# A nanobody against a Vibrio GIY-YIG nuclease family protein

The target is a GIY-YIG nuclease family protein from Vibrio, possibly a single domain of it.

Target sequence: MIEVFKISKLSEARAIKCLPYDEYTYPYPIRLTCILQCTTNPNLIKVGRSYDLYERVKTINRQTQKWANLSFELKYVIRSNPVLENAFKLELRNNKHPLNSKIDGSEELYDISGYAWKRLSTLVRKVVSIQQHT

Starting nanobody, numbered sequentially like the target: EVQLQASGGGLVQPGGSLRLSCAASGITYPIESMSWYRQAPGKQREVVATIESDGSTNYQDSVEGRFTISRDMAKNTVYLQMNSLKPEDTAVYFCNAWIDGESLRNYWGQGTQVTVSS

Predicted structure:
Amino acid sequence: MIEVFKISKLSEARAIKCLPYDEYTYPYPIRLTCILQCTTNPNLIKVGRSYDLYERVKTINRQTQKWANLSFELKYVIRSNPVLENAFKLELRNNKHPLNSKIDGSEELYDISGYAWKRLSTLVRKVVSIQQHT
Amino acid sequence: EVQLQASGGGLVQPGGSLRLSCAASGITYPIESMSWYRQAPGKQREVVATIESDGSTNYQDSVEGRFTISRDMAKNTVYLQMNSLKPEDTAVYFCNAWIDGESLRNYWGQGTQVTVSS
Repeated sequence: MIEVFKISKLSEARAIKCLPYDEYTYPYPIRLTCILQCTTNPNLIKVGRSYDLYERVKTINRQTQKWANLSFELKYVIRSNPVLENAFKLELRNNKHPLNSKIDGSEELYDISGYAWKRLSTLVRKVVSIQQHT
Repeated sequence: EVQLQASGGGLVQPGGSLRLSCAASGITYPIESMSWYRQAPGKQREVVATIESDGSTNYQDSVEGRFTISRDMAKNTVYLQMNSLKPEDTAVYFCNAWIDGESLRNYWGQGTQVTVSS
């Protein structure tokens, strides 16, 4: 079962607990997948994973504000086994922005303006639906 | 429990038409979107068309202009009108729904076979 959580404020992420470990992650829990959207450009998104999304988002924003003057909101958390970060990266492989090597996670920045389905919600649902049935 | 029942598949000649139906039952939370996917032998399952809760639609490039997704809100049913069918459209077609309850959850129906052959 893959669970998708729509996030309206960052504090909601604290209530979402990681799945327990499996044979591939023992002894560590399975990280949550996160989807962030730029506050000033809805076409810019970040894909990531973390055990603690509250702190991860704050860290991301400190770095992206410093080097790029961008801020991101957490929009979706996906709880799944396995983690789906790579499935999103594969779907968006042709939509990657160039790296800024001084920004942590800058290689995880995507521009969905050229993506065929155009909406973030549609992208998330498509990736998860395909993965849930494979 | 949510169940999706797809129907309307069959064998048709190139240039023909079919209409698929998908009825959702056990619905206790709002349906956020309904979609049709298809899977041809040896290929990955791919989205064909989506209809959102606000009525907006989206189509795979290869079917745009030929296929139409529609819904009957009172019956929780989605349809796919498939016109100008080509051999490339041969696949098992699956209904998919996203339902917004305590979390956003995805549900699949059983497939219905569409075969386009002369």

Every structure and outcome here is computed, and none comes from a binding experiment.

## The CDR2 and CDR3 loops

The first design, E52H+N106T, is a far poorer predicted binder than the starting nanobody. Originally, Glu52 in CDR2 forms a salt bridge with target Arg125, and Asn106 in CDR3 hydrogen-bonds to target Ser129 and Gln132. The variant cannot be placed reliably, so its contacts are unknown, although histidine lacks the negative charge that suits an arginine. The starting sequence remains the running best.

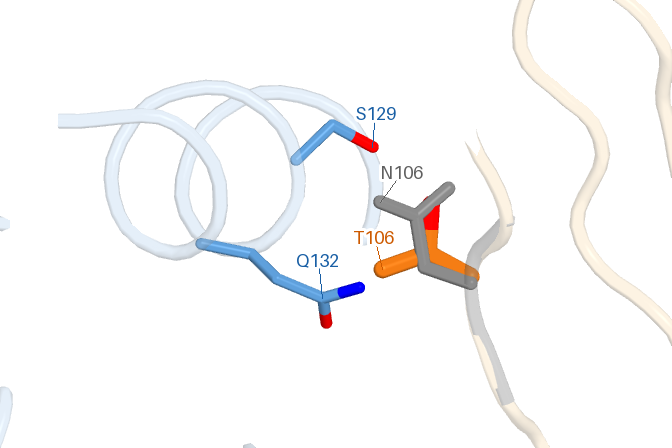
N106T near target Ser129 and Gln132, with the variant overlaid on the earlier pose (old side chain gray, new orange, target residues blue). Dashes in these pictures mark polar contacts in a single prediction; the text follows the consensus of the predictions, so the two can differ.

With E52D+S56D, the modelled interface improves. The shorter Asp52 keeps the salt bridge to target Arg125 and adds one to Arg119. Beside it in CDR2, Asp56 replaces serine's hydrogen bond to that same Arg119 with a salt bridge and close packing. Clustered carboxylates plausibly suit this basic patch, and both mutations enter the running best.

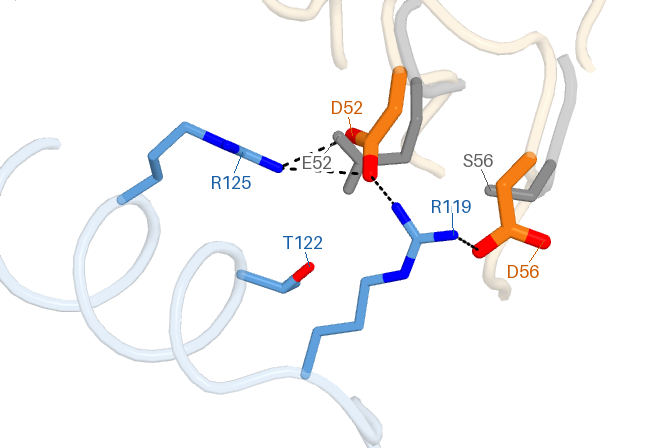
E52D and S56D with target Arg119, Thr122 and Arg125.

E102Y+N106Q is far inferior by the score, and the running best stands. In CDR3, Glu102 has no lasting contact to lose, whereas Asn106 sits against target Ser129 and bonds to it. The longer glutamine may fit badly there, but with no dependable model of the complex, the bulky tyrosine cannot be excluded as the cause.

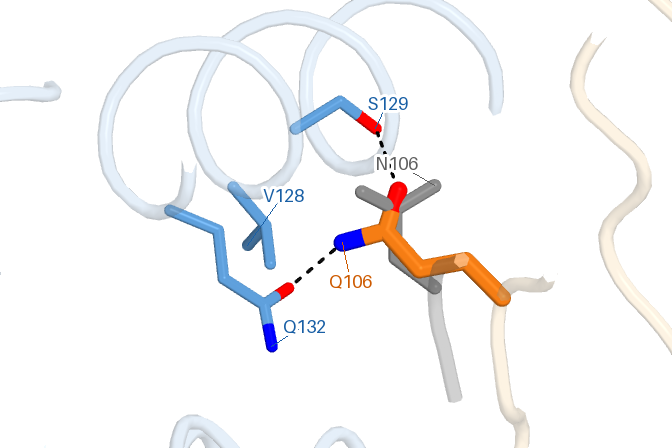
N106Q with target Val128, Ser129 and Gln132.

N58D+N106V gives a much better predicted binder. In CDR2, Asp58 still lies against target Trp117, but it also meets Lys118 and moves its hydrogen bond from the backbone of Trp117 to that of Lys118. Val106 gives up the hydrogen bond to target Ser129, rests against both Ser129 and Gln132, and keeps its own backbone bond to Gln132. Framework Tyr37 now reaches target Ser129, and the binder's Ser103 engages target Glu3, although Asp54 in CDR2 loses its salt bridge to target Arg119. Snug nonpolar contact may suit position 106, but the gain belongs to the pair, and both are carried forward.

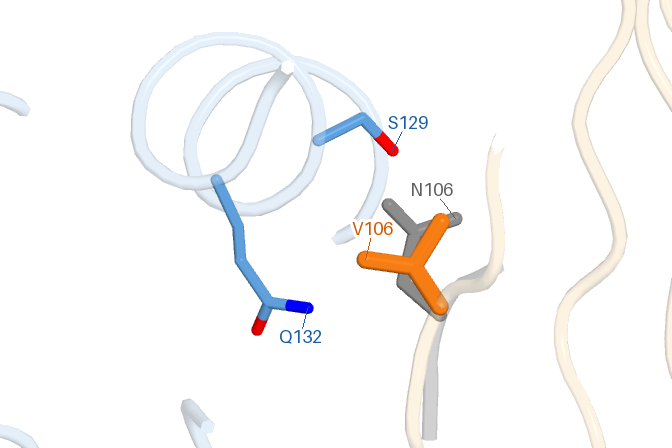
N106V with target Ser129 and Gln132.

The modelled interface improves again with T57P+E102G. Thr57 only grazes target Lys118, whereas Pro57 hydrogen-bonds to it through the backbone. The binder's Asp54 recovers its salt bridge to target Arg119, so proline may hold CDR2 in a useful shape. Gly102, like the glutamate before it, merely brushes target Phe5, leaving its contribution unclear. Both mutations join the running best.

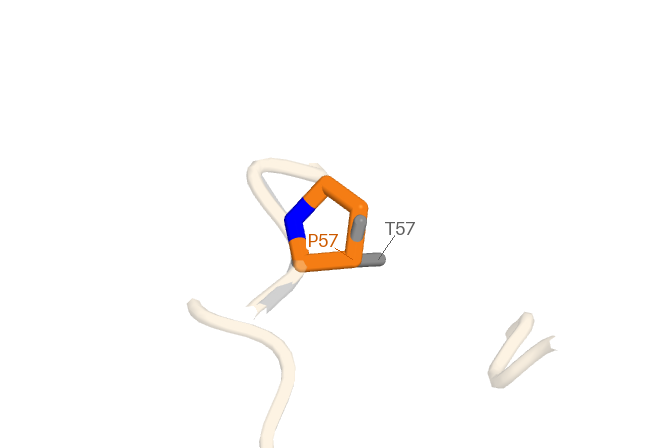
T57P, with no target residue close enough to be drawn.

## The middle of CDR2 and the stem of CDR3

Under D56N+S103R, the modelled interface deteriorates sharply. Asp56 forms salt bridges with target Lys118 and Arg119, but the neutral Asn56 holds no lasting contact, and neighboring Asp54 also lets go of Arg119. Arg103 turns serine's hydrogen bond with target Glu3 into a salt bridge, yet brings its charge close to target Arg79. Lost attraction and new repulsion may both contribute, and neither mutation is kept.

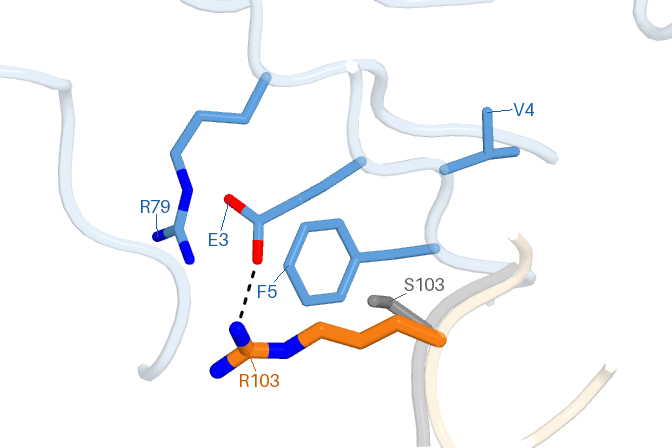
S103R with target Glu3, Val4, Phe5 and Arg79.

D56S+V106E is a poorer predicted binder than the running best and is set aside. Ser56 still touches and hydrogen-bonds to target Arg119, but cannot form salt bridges. Glu106 hydrogen-bonds to target Ser129 and Gln132, while losing valine's packing against Gln132. Framework Tyr37 and Arg45 also part from target Ser129 and His133, respectively. The new polar contacts apparently do not repay these losses.

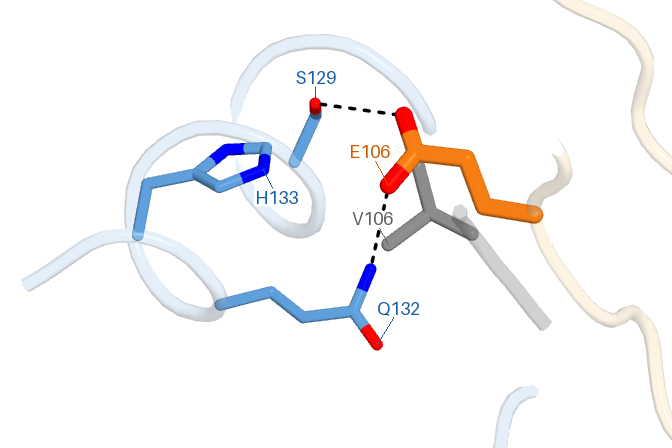
V106E with target Ser129, Gln132 and His133.

D58N+V106S is also inferior by the score, so Asp58 and Val106 stay. Asn58 lies against target Trp117 and Arg119 but drops the bond to the Lys118 backbone, and the binder's Asp54 loses its salt bridge. Ser106 hydrogen-bonds to target Ser129 without covering Gln132, and framework Tyr37 again loses contact. Serine may be too small and polar here, though its effect cannot be separated from that of Asn58.

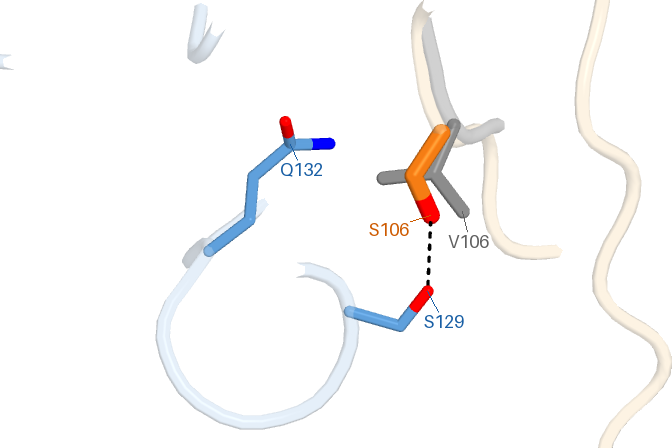
V106S with target Ser129 and Gln132.

Predicted binding falls steeply with S103G+L104P, and the pair is dropped. In the running best, Ser103 contacts target Glu3 and Phe5, while Leu104 lies against target Val4 and Lys6 and pairs backbone to backbone with Val4. The variant yields no trustworthy arrangement. Proline lacks an amide hydrogen and fits strands poorly, so it probably disrupts this pairing, while glycine removes the hydroxyl that can bond to target Glu3.

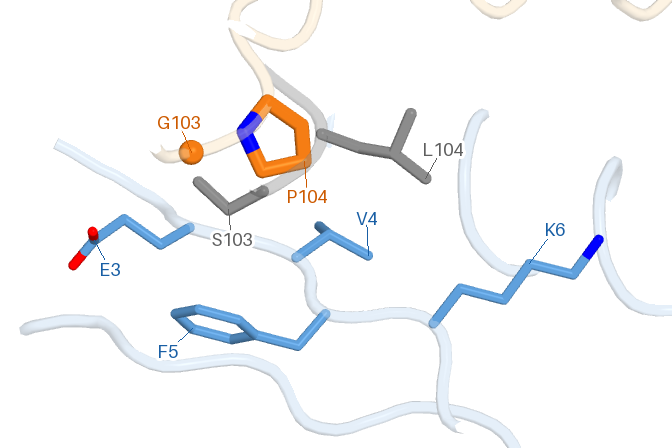
S103G and L104P with target Glu3, Val4, Phe5 and Lys6.

With D56E+V106T, the modelled interface deteriorates, leaving the running best unchanged. Glu56 keeps the negative charge and touches target Arg119, yet forms none of aspartate's salt bridges, which suggests that length matters as well. Thr106, shaped like valine but polar, keeps its contacts with target Gln132 and trades packing against Ser129 for a hydrogen bond. Framework Tyr37 loses that serine, as it does with glutamate or serine at 106.

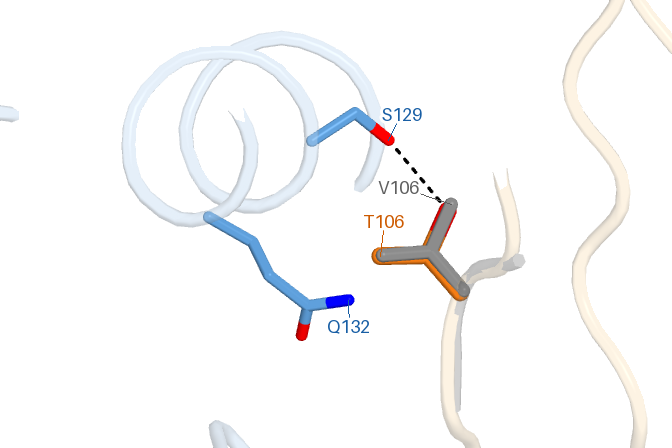
V106T with target Ser129 and Gln132.

## Around target Arg125 and the N-terminal strand

D52E+L104F makes a poorer predicted binder and is not adopted. Locally, little looks amiss: Glu52 retains the salt bridges to target Arg119 and Arg125 and adds a hydrogen bond to Ser121, while Phe104 reproduces leucine's contacts. However, Glu32 in CDR1 loses its salt bridges to target Lys6 and Arg125. Either larger side chain could be displacing it.

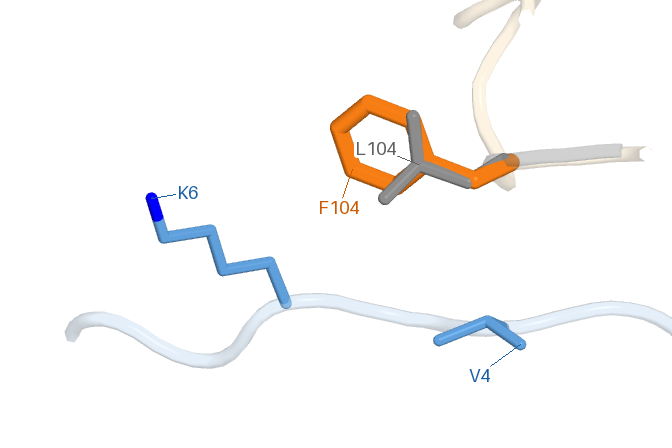
L104F with target Val4 and Lys6.

D52H+D54Y is far inferior by the score and is discarded. Both aspartates pair with target Arg119, and Asp52 also with Arg125. His52 only skims these arginines, Tyr54 finds no stable partner, and Ser33 in CDR1 loses its hold on target Arg125. The binder's Asp58 picks up Arg119, but this seems a weak substitute for the acids removed.

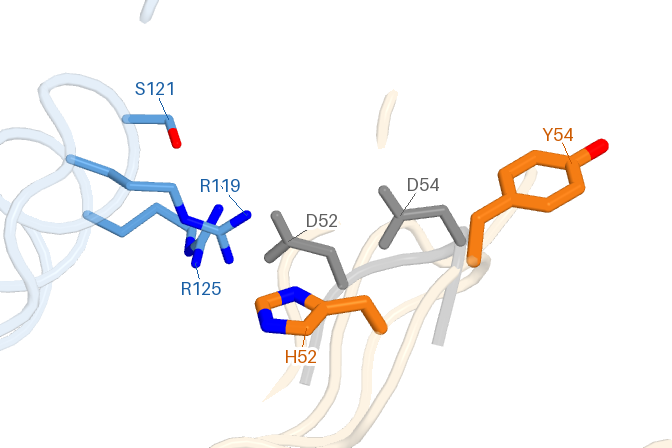
D52H and D54Y with target Arg119, Ser121 and Arg125.

The modelled interface deteriorates greatly with S33P+L104F, which is not kept. Pro33 still rests against target Arg125 but lacks serine's hydrogen bond to it. Phe104 preserves the backbone pairing with target Val4, while leucine's packing against Val4 and Lys6 disappears. The binder's Glu32 and Asp54 lose their salt bridges. Glu32 suffers in both designs containing Phe104, which casts suspicion on the ring without proving it responsible.

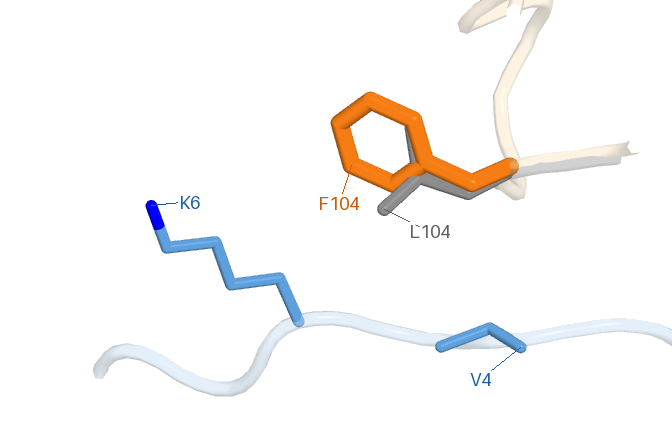
L104F with target Val4 and Lys6.

T50I+Y59M, both in CDR2, is inferior by the score to the running best, which stands. Thr50 hardly meets target Thr122, whereas Ile50 presses against Arg125. Met59, like tyrosine, stays at the fringe of target Trp117. Meanwhile, the binder's Asp54 loses its salt bridge to target Arg119, and Asp58 switches its hydrogen bond from the target's Lys118 backbone to Thr122. The added packing may come at the cost of the loop's alignment.

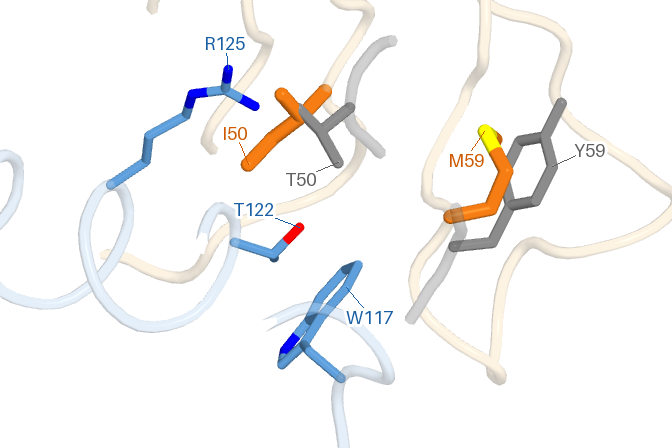
T50I and Y59M with target Trp117, Thr122 and Arg125.

D52N+R105S produces a much poorer predicted binder, and neither mutation is retained. Asn52 resembles aspartate in shape but keeps no lasting contact with target Arg119 or Arg125. In CDR3, Arg105 lies along target Met1 and Glu3 and forms a salt bridge with Glu3, all of which Ser105 forfeits. Charge pairing is removed in separate regions at once, so each mutation's share is unknown.

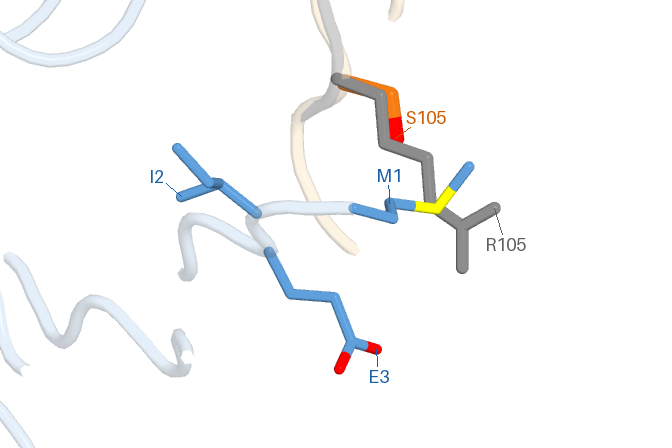
R105S with target Met1, Ile2 and Glu3.

With P57L+Y107N, the modelled interface deteriorates markedly, and the pair is set aside. Leu57 lacks proline's backbone bond to target Lys118 and only grazes Arg119, which also loses its salt bridge with the binder's Asp54. In CDR3, Asn107 gives up tyrosine's faint contact with target Met1. These changes alone hardly explain so large a drop, though they fit the idea that proline shapes CDR2.

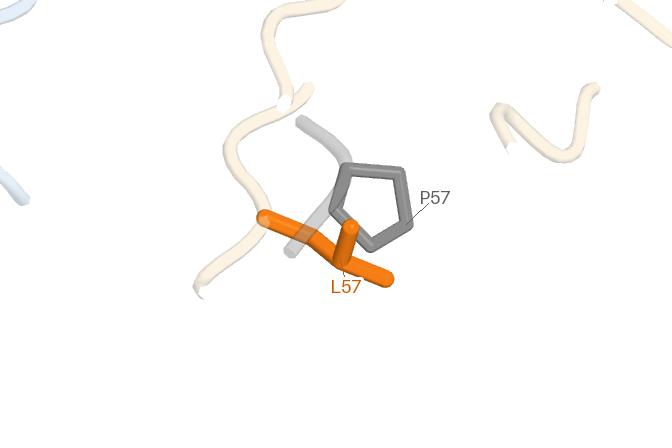
P57L, with no target residue near enough to be shown.

## The whole interface

The best design overall carries E52D+S56D+T57P+N58D+E102G+N106V. It is a far better predicted binder than the starting nanobody, and its interface is modelled with confidence.

Final sequence: EVQLQASGGGLVQPGGSLRLSCAASGITYPIESMSWYRQAPGKQREVVATIDSDGDPDYQDSVEGRFTISRDMAKNTVYLQMNSLKPEDTAVYFCNAWIDGGSLRVYWGQGTQVTVSS

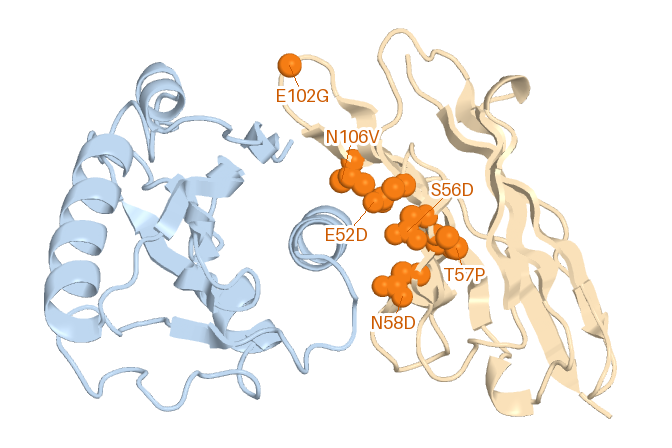
The final complex, with the target pale blue, the binder pale orange and the side chains that differ from the start as orange spheres.

The predictions favor an acidic CDR2 facing target Lys118, Arg119 and Arg125, with aspartates at binder positions 52, 54, 56 and 58 and proline at 57. Designs with neutral replacements for these aspartates fare worse, as do those with the longer glutamate at 52 or 56. In CDR1, Glu32 supplies charge for target Lys6 and Arg125, and Ser33 adds a hydrogen bond to Arg125.

Along the target's N-terminal strand, the models favor a small polar Ser103, a Leu104 whose backbone pairs with target Val4, and a positive Arg105 opposite target Glu3. Against the C-terminal helix, they prefer a compact, nonpolar Val106 to the polar residues tried, alongside the binder's untested Trp98, Trp108, Tyr37 and Arg45.

The predictions argue against proline at binder position 33 or 104, phenylalanine at 104, isoleucine at 50, and a positive charge near target Arg79. Because every design changes a pair of residues, these preferences for individual positions remain inferences.